Target, a DUF3368 domain-containing protein from the Bacteroidota/Chlorobiota group: MIVVSDTSVIGNLLMVDKLHLLNALFEKVIIPDKVADELSALETFGYNVDNIFQAEIISVRSVKNREKVESLLEELDPGESEAIVLALELDIPLLLIDEKTGRAKAEELGIEVTGLLGILLRAKAKGSIPALKPIVDSLISDAKFFINDKLYKSVLLKARED

Starting design, a 78-residue minibinder: MTIDERALKLIKIVAFYFLNYPKYLDKKEKEEVMAKIRKFFKGELSDEEKEELIKELEEIIERMQKTLIEKGEENDHV

Predicted structure:
């Protein structure tokens, strides 16, 4: 399965040392130039961003329809705007994205979305991780990942870790 | 914890906010903090400068926590 990704899903996976889960789930993860630029800023915070750009699974592609990108910039960040347009240009039906406004726009345009928690659920279902609860708990306590209580319980129920 | 371990812990939290909630961060403040973080990793900060960075990071974290609560930015999706 080939997907397009926004910045935050890949960045969060790098930050919890779980970037390798993408290899288990997808054949290719395509990111636009602006998403690559945004991810490279993580080097300032001490992360090894070479793990992203040297991974064979991750491919950087340039968006061609700059006019469509500009129209989305009225509502969305540059990375989100480029990721949505790139998914449309490549006819890729799934976008990895967590930001609420960007998710809503992608769905309006007929693109399916999944985020960080969706990736962890898929990884557990494939046996790539033994449990997602420790990872989610670490995101909450150590990185201040802000999650709704109803969703937290629902994700654990889906993972059979309740 | 050592002063370096304290700074690293806070740097990781701030990295999370810069990645996930950039719209609530002032561009000038972001640039200034990132410059100090780069100096921290290069070993170019004195212990006094490290304590100043820690205070700045704590202030950013506190402000971001308040902002995210006020704006209702909790994740509610997979």
């Amino acid at each position: 399965m080939i997907v397009v990704s926004d910045t935050s899903v890949i960045g969060n996976l790098l930050m919890v040392d779980k970037l390798h889960l993408l290899n288990a789930l997808f054949e290719k993860v395509i990111i636009p130039d602006k998403v690559a630029d945004e991810l490279s800023a993580l080097e300032t915070f001490g992360y090894n961003v070479d793990n992203i750009f040297q991974a064979e699974i991750i491919s950087v592609r340039s968006v061609k329809n700059r006019e469509k990108v500009e129209s989305l910039l009225e509502e969305l960040d540059p990375g989100e705007s480029e990721a949505i347009v790139l998914a449309l240009e490549l006819d890729i039906p799934l976008l990895l994205i967590d930001e609420k406004t960007g998710r809503a726009k992608a769905e309006e345009l007929g693109i399916e979305v999944t985020g960080l928690l969706g990736i962890l659920l898929r990884a557990k279902a494939k046996g790539s991780i033994p449990a997602l609860k420790p990872i989610v708990d670490s995101l909450i306590s150590d990185a201040k990942f802000f999650i709704n209580d109803k969703l937290y319980k629902s994700v654990l129920l889906k993972a059979r870790e309740d | 914890m050592t002063i370096d371990e304290r700074a690293l812990k806070l740097i990781k939290i701030v990295a999370f906010y810069f990645l996930n909630y950039p719209k609530y961060l002032d561009k000038k403040e972001k640039e200034e903090v990132m410059a100090k973080i780069r100096k921290f990793f290069k070993g170019e900060l004195s212990d006094e400068e490290k304590e100043e960075l820690i205070k700045e990071l704590e202030e950013i974290i506190e402000r971001m926590q308040k902002t995210l609560i006020e704006k209702g930015e909790e994740n509610d999706h997979v």

The binder comprised three helices and a C-terminal tail. Its first two helices gathered around target Thr44 and Phe45, and the first also reached the target helix bearing Thr7, Ser8, Gly11 and Asn12, as well as target Ala143 to Phe145. The tail ran along the target loop from Phe145 to Asn148 and on to target Asp98, Lys100, Arg103 and Gly115. All structures and changes in binding described here were predicted, not measured. Each swap was made in the running best, initially the starting design.

When F16M was made in this binder, predicted binding to the target went down. Binder Phe16, in the first helix, had rested against target Ala143, Lys144 and Phe145, whereas methionine turned toward target Gly11 and Asn12. The flexible chain probably could not replace the broad surface that the ring offered to the original patch.

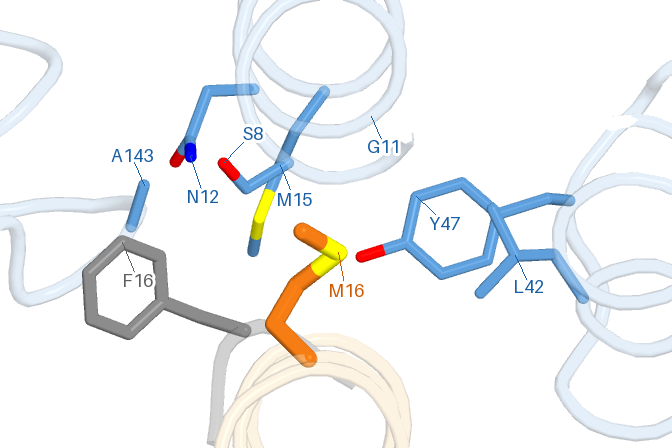
F16M beside target Gly11, Asn12 and Ala143, with the old side chain in gray, the new one in orange and target residues in blue. Here and below, any dashes link polar atoms that lie close in one sampled model; some don't hold up in repeat predictions, and the text doesn't count them.

The R38K variant was predicted to bind about as tightly as the running best. Arginine and lysine at this position in the binder's second helix both leaned on target Thr44. Each has a long aliphatic stem and a positive tip, so the contact apparently did not require the guanidinium group. The swap was not kept.

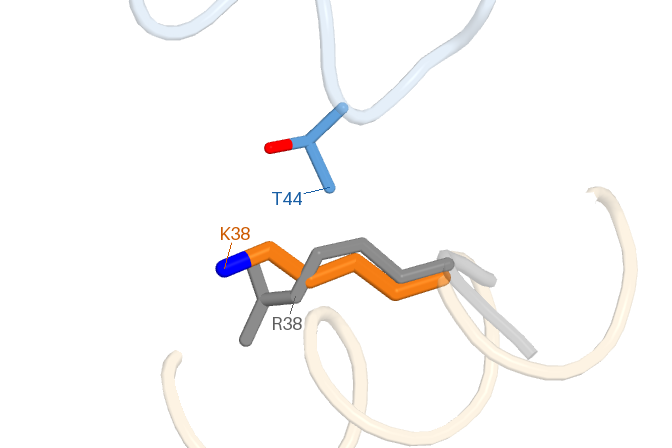
R38K shown with target Thr44.

Carrying G72Q, the binder was expected to bind worse than the running best. The backbone of binder Gly72, at the base of the tail, had hydrogen-bonded to target Lys100. Glutamine instead bonded to the backbone of target Phe146 and Asn148 and lay against Phe146 and Ile147, while binder Glu74 lost its contacts with target Lys100, Phe146 and Asn148. Other contacts appeared, but they seemingly did not repay the disturbance to the tail.

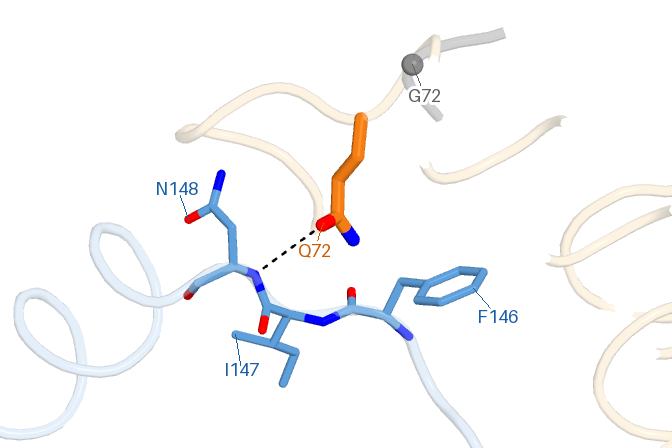
G72Q next to target Phe146, Ile147 and Asn148.

With E74A, computed binding stayed put. Like the glutamate before it, alanine in the binder's tail touched target Phe146 and Asn148 and hydrogen-bonded through its backbone to target Lys100. This suggested that the path of the main chain mattered more here than the carboxylate.

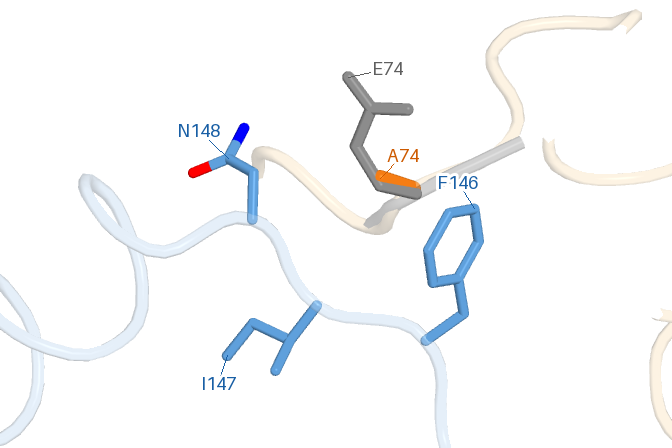
E74A alongside target Phe146, Ile147 and Asn148.

The N20S design was modelled as binding less tightly than the running best. Binder Asn20, in the first helix, had formed a hydrogen bond with target Asn12. Serine lost that bond and only grazed target Ser8. Although also polar, it was probably too short to span the gap.

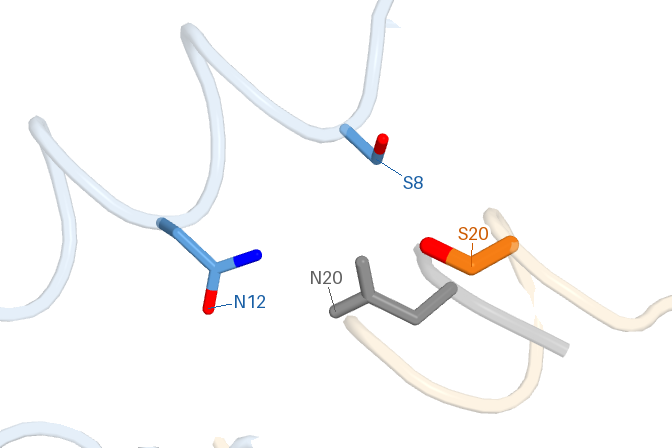
N20S with target Ser8 and Asn12.

Bearing I13F, the binder was predicted to bind much like the running best. Binder Ile13, in the first helix, had contacted target Lys144, and phenylalanine extended that contact to Asp142. These charged neighbours may have offered little extra nonpolar surface for a ring to bury, and isoleucine was retained.

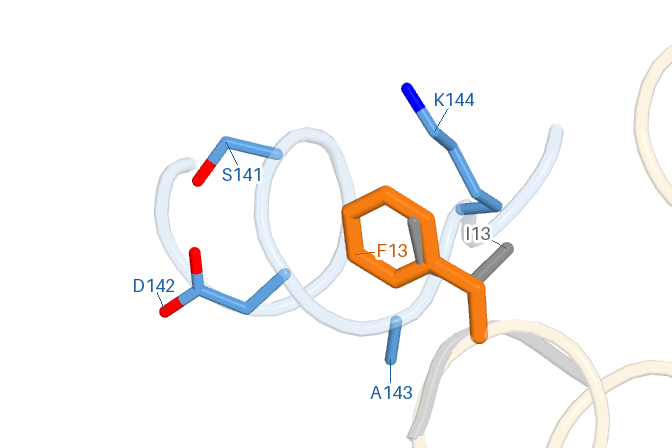
I13F beside the target stretch from Ser141 to Lys144.

Making M34Y lowered predicted binding. Binder Met34, in the second helix, had sat against target Thr44 and Phe45, and tyrosine met the same residues, so the contacts did not explain the decline. A rigid ring may simply have fitted less comfortably than pliable methionine.

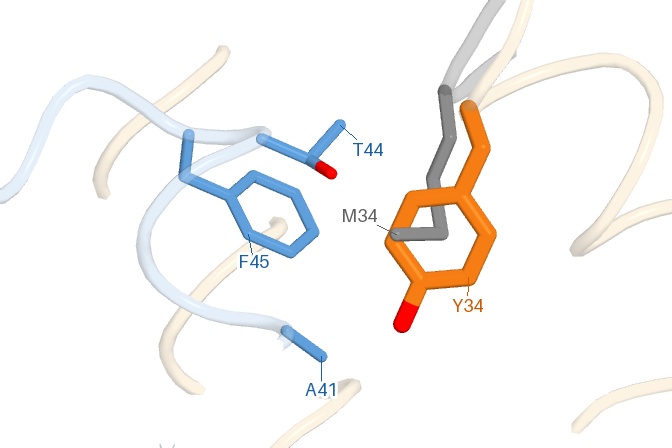
M34Y near target Ala41, Thr44 and Phe45.

The F41T variant had weaker computed binding than the running best. Binder Phe41, in the second helix, had covered target Phe45 and Gly46, but threonine reached neither and only brushed target Thr44. The short, branched side chain probably left this side of the target's aromatic ring uncovered.

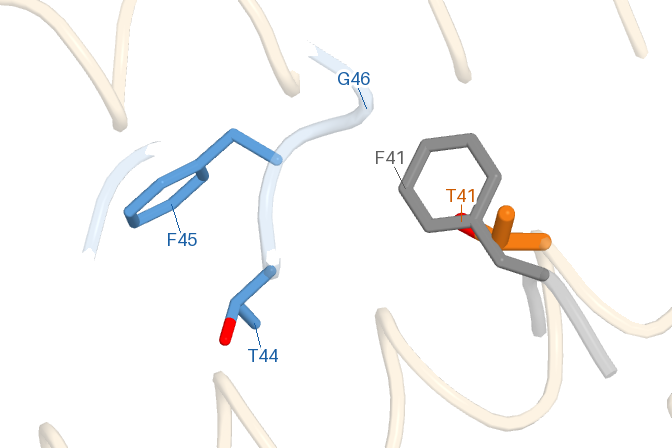
F41T with target Thr44, Phe45 and Gly46.

Carrying L19Y, the binder was predicted to bind far worse than the running best. Binder Leu19, in the first helix, had nestled among target Thr7, Ser8, Gly11 and Asn12. Tyrosine hydrogen-bonded to the backbone of Thr7 and Gly11 and reached target Met15 and Leu42, but gave up Asn12. So large a loss despite new bonds suggested that the space was ill suited to a bulky ring with a polar tip.

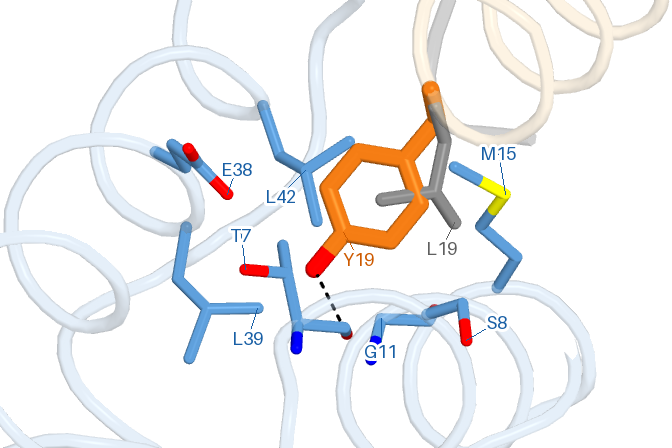
L19Y among target Thr7, Ser8, Gly11, Met15 and Leu42.

When A15L was introduced, modelled binding fell sharply. Both alanine and leucine at this position in the binder's first helix touched target Phase45's ring position, Phe45, so the contacts alone gave no reason. Because binder Ile11, Phe18, Met34, Ile37 and Phe41 also surrounded that residue, a plausible reading was that alanine left room for it and leucine crowded it.

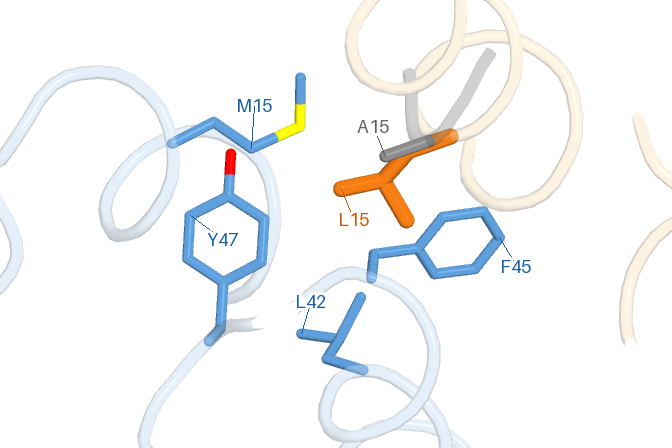
A15L with target Met15, Leu42, Phe45 and Tyr47.

The D76I design was expected to bind about as tightly as the running best. Binder Asp76 had formed a salt bridge with target Lys100, whereas isoleucine settled among target Leu116, Leu117, Phe145 and Ile147. Binder His77 gained backbone hydrogen bonds, but binder Gly72 and Glu74 lost theirs to Lys100, and binder Leu68 left target Phe146. The gains and losses appeared to cancel, and the starting design remained the running best.

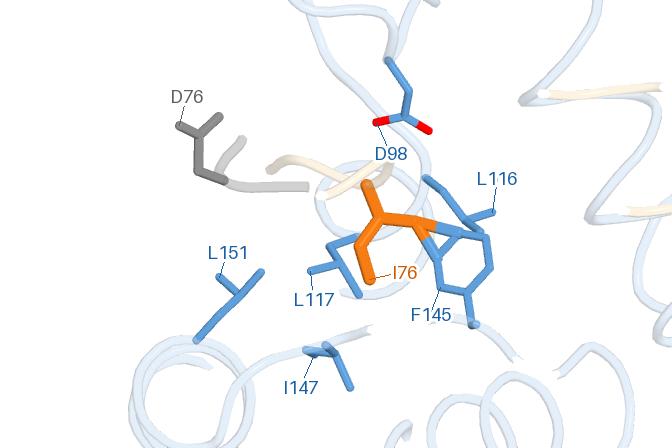
D76I, with the old binder laid onto the new pose, near target Leu116, Leu117, Phe145 and Ile147.

With K9A, the binder was predicted to bind better than the running best. Neither lysine nor alanine at this first-helix position made a lasting contact with the target, so the interface offered no direct explanation. Alanine favors helices and may have steadied this one, or removing the charge may have helped. K9A was carried forward.

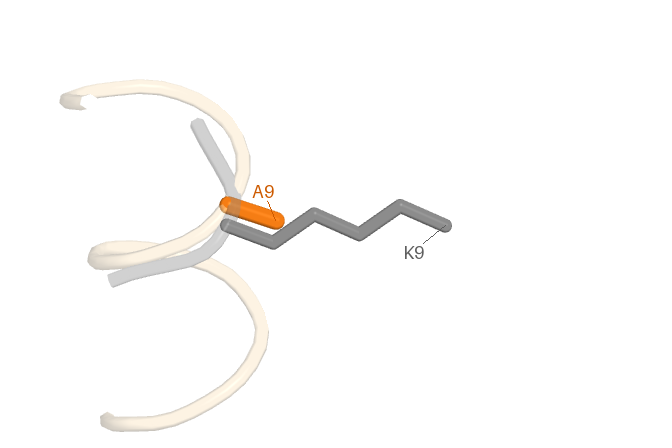
K9A, with no target residue close enough to be drawn.

Adding F41Y left predicted binding about where it was. Tyrosine preserved the contacts of binder Phe41 with target Phe45 and Gly46 and added a hydrogen bond to the Phe45 backbone, while binder Arg38 gained one to target Thr44. Such bonds compete with water, which may be why they brought no clear benefit. Phenylalanine stayed.

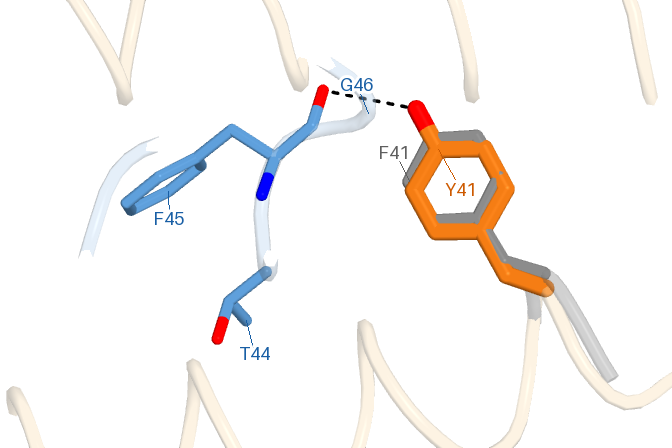
F41Y beside target Thr44, Phe45 and Gly46.

The N75Y variant was computed to bind more tightly than the running best. Binder Asn75, in the tail, had touched target Phe145 and paired its backbone with those of target Phe146 and Asn148. Tyrosine kept these interactions, giving up a side-chain bond to the Phe146 backbone. Its ring lay against target Asp98, Leu117 and Leu151, and its hydroxyl bonded to Asp98 and the backbone of target Leu116 and Leu117.

Elsewhere, binder Lys12 met target Asp142 and binder Arg38 bonded to target Thr44, while binder Phe16 and Val78 shed some contacts. The gain probably came from filling a largely nonpolar recess while satisfying its polar groups. K9A/N75Y became the running best.

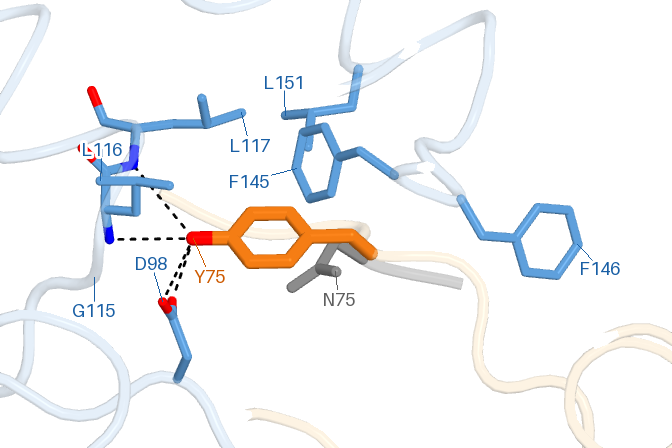
N75Y among target Asp98, Leu116, Leu117, Phe145 and Leu151.

Carrying L19V, the binder was modelled as binding worse than the running best. Valine kept target Ser8 and Gly11 and touched Met15 and Leu42, but lost the contacts of binder Leu19 with target Thr7 and Asn12. Taken with the tyrosine result, this pointed to a site matched to leucine in size and shape.

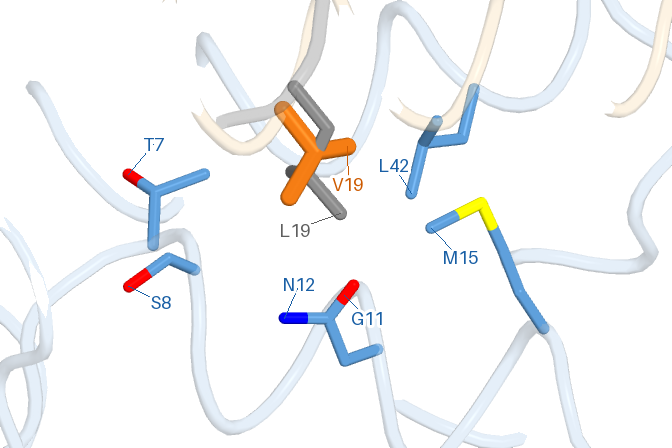
L19V with target Thr7, Ser8, Gly11, Asn12, Met15 and Leu42.

When F41Q was made, predicted binding held steady. Glutamine replaced the ring contacts of binder Phe41 with a hydrogen bond to the backbone of target Phe45, and binder Phe16 picked up target Leu139. Phenylalanine, tyrosine and glutamine all reached Phe45 whereas threonine did not, so reach may have mattered more than aromaticity. The swap was not adopted.

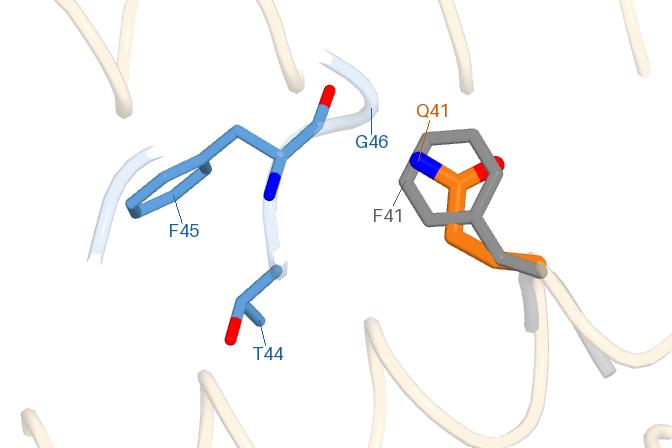
F41Q next to target Thr44, Phe45 and Gly46.

The K30M design was predicted to bind more tightly than the running best. Binder Lys30, in the second helix, had made no persistent target contact, and methionine only skimmed target Phe45. However, binder Phe16, Phe18 and Leu19 gained contacts with target Leu139, Ala41 and Leu42, respectively. The benefit may therefore have been indirect, with a nonpolar neighbour helping to seat the first helix. K30M was carried forward.

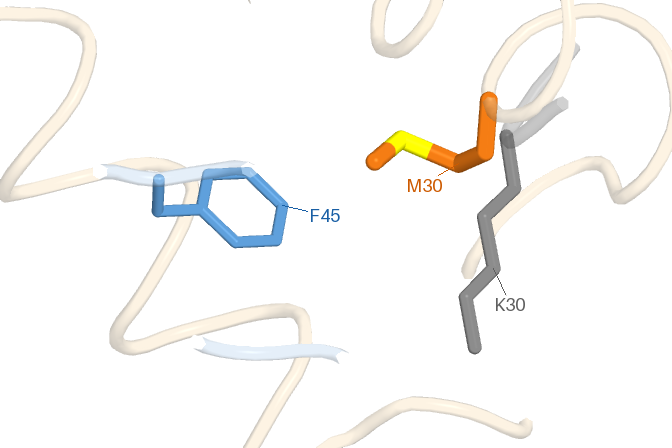
K30M shown with target Phe45.

With R38K on this background, the binder was expected to bind like the running best. Lysine again took over the contact of binder Arg38 with target Thr44, consistent with either long, basic side chain serving here. Arginine was left in place.

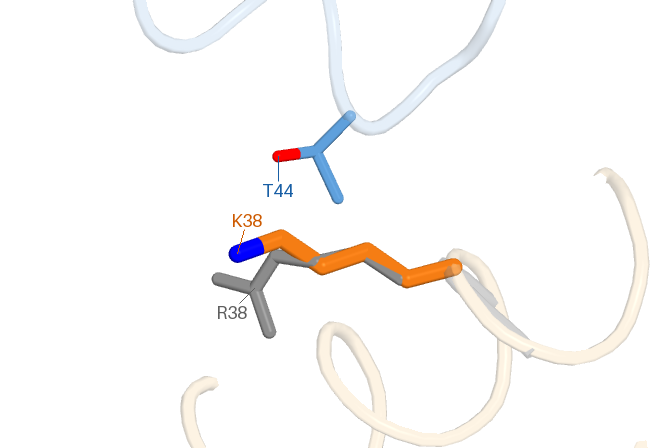
R38K beside target Thr44.

The best design overall was K9A/K30M/N75Y. It was predicted to bind far better than the starting design, and its interface was modelled with confidence.

Final sequence: MTIDERALALIKIVAFYFLNYPKYLDKKEMEEVMAKIRKFFKGELSDEEKEELIKELEEIIERMQKTLIEKGEEYDHV

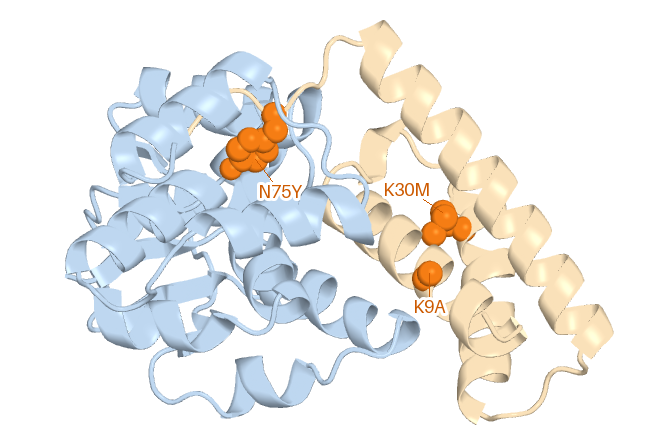
The whole final complex, with the target in pale blue, the binder in pale orange and the K9A/K30M/N75Y side chains as orange spheres.

The predictions favored a binder that enclosed target Phe45 with nonpolar side chains from Ile11, Phe18, Met34 and Ile37, with a small alanine at position 15. Binder position 41 appeared to need enough length to reach the same target residue, with phenylalanine, tyrosine or glutamine all serving. Along the binder's first helix, they favored aromatic Phe16 against target Ala143 and Phe145, Leu19 against the target helix around Gly11, and Asn20 within bonding distance of target Asn12. In the tail, they favored Gly72 and a Tyr75 that joined backbone pairing to ring burial and a hydrogen bond with target Asp98. Alanine at binder position 9 and methionine at 30 were preferred to lysine, despite little or no direct contact.

Binder positions 13, 38, 74 and 76 tolerated the swaps tried without predicted gain. The changes most clearly disfavored were added bulk at positions 15 and 19, followed by shorter side chains at 19 and 20, threonine at 41, methionine at 16, tyrosine at 34 and glutamine at 72. New hydrogen bonds alone were a poor guide, since they appeared in designs with better, unchanged and far worse predicted binding.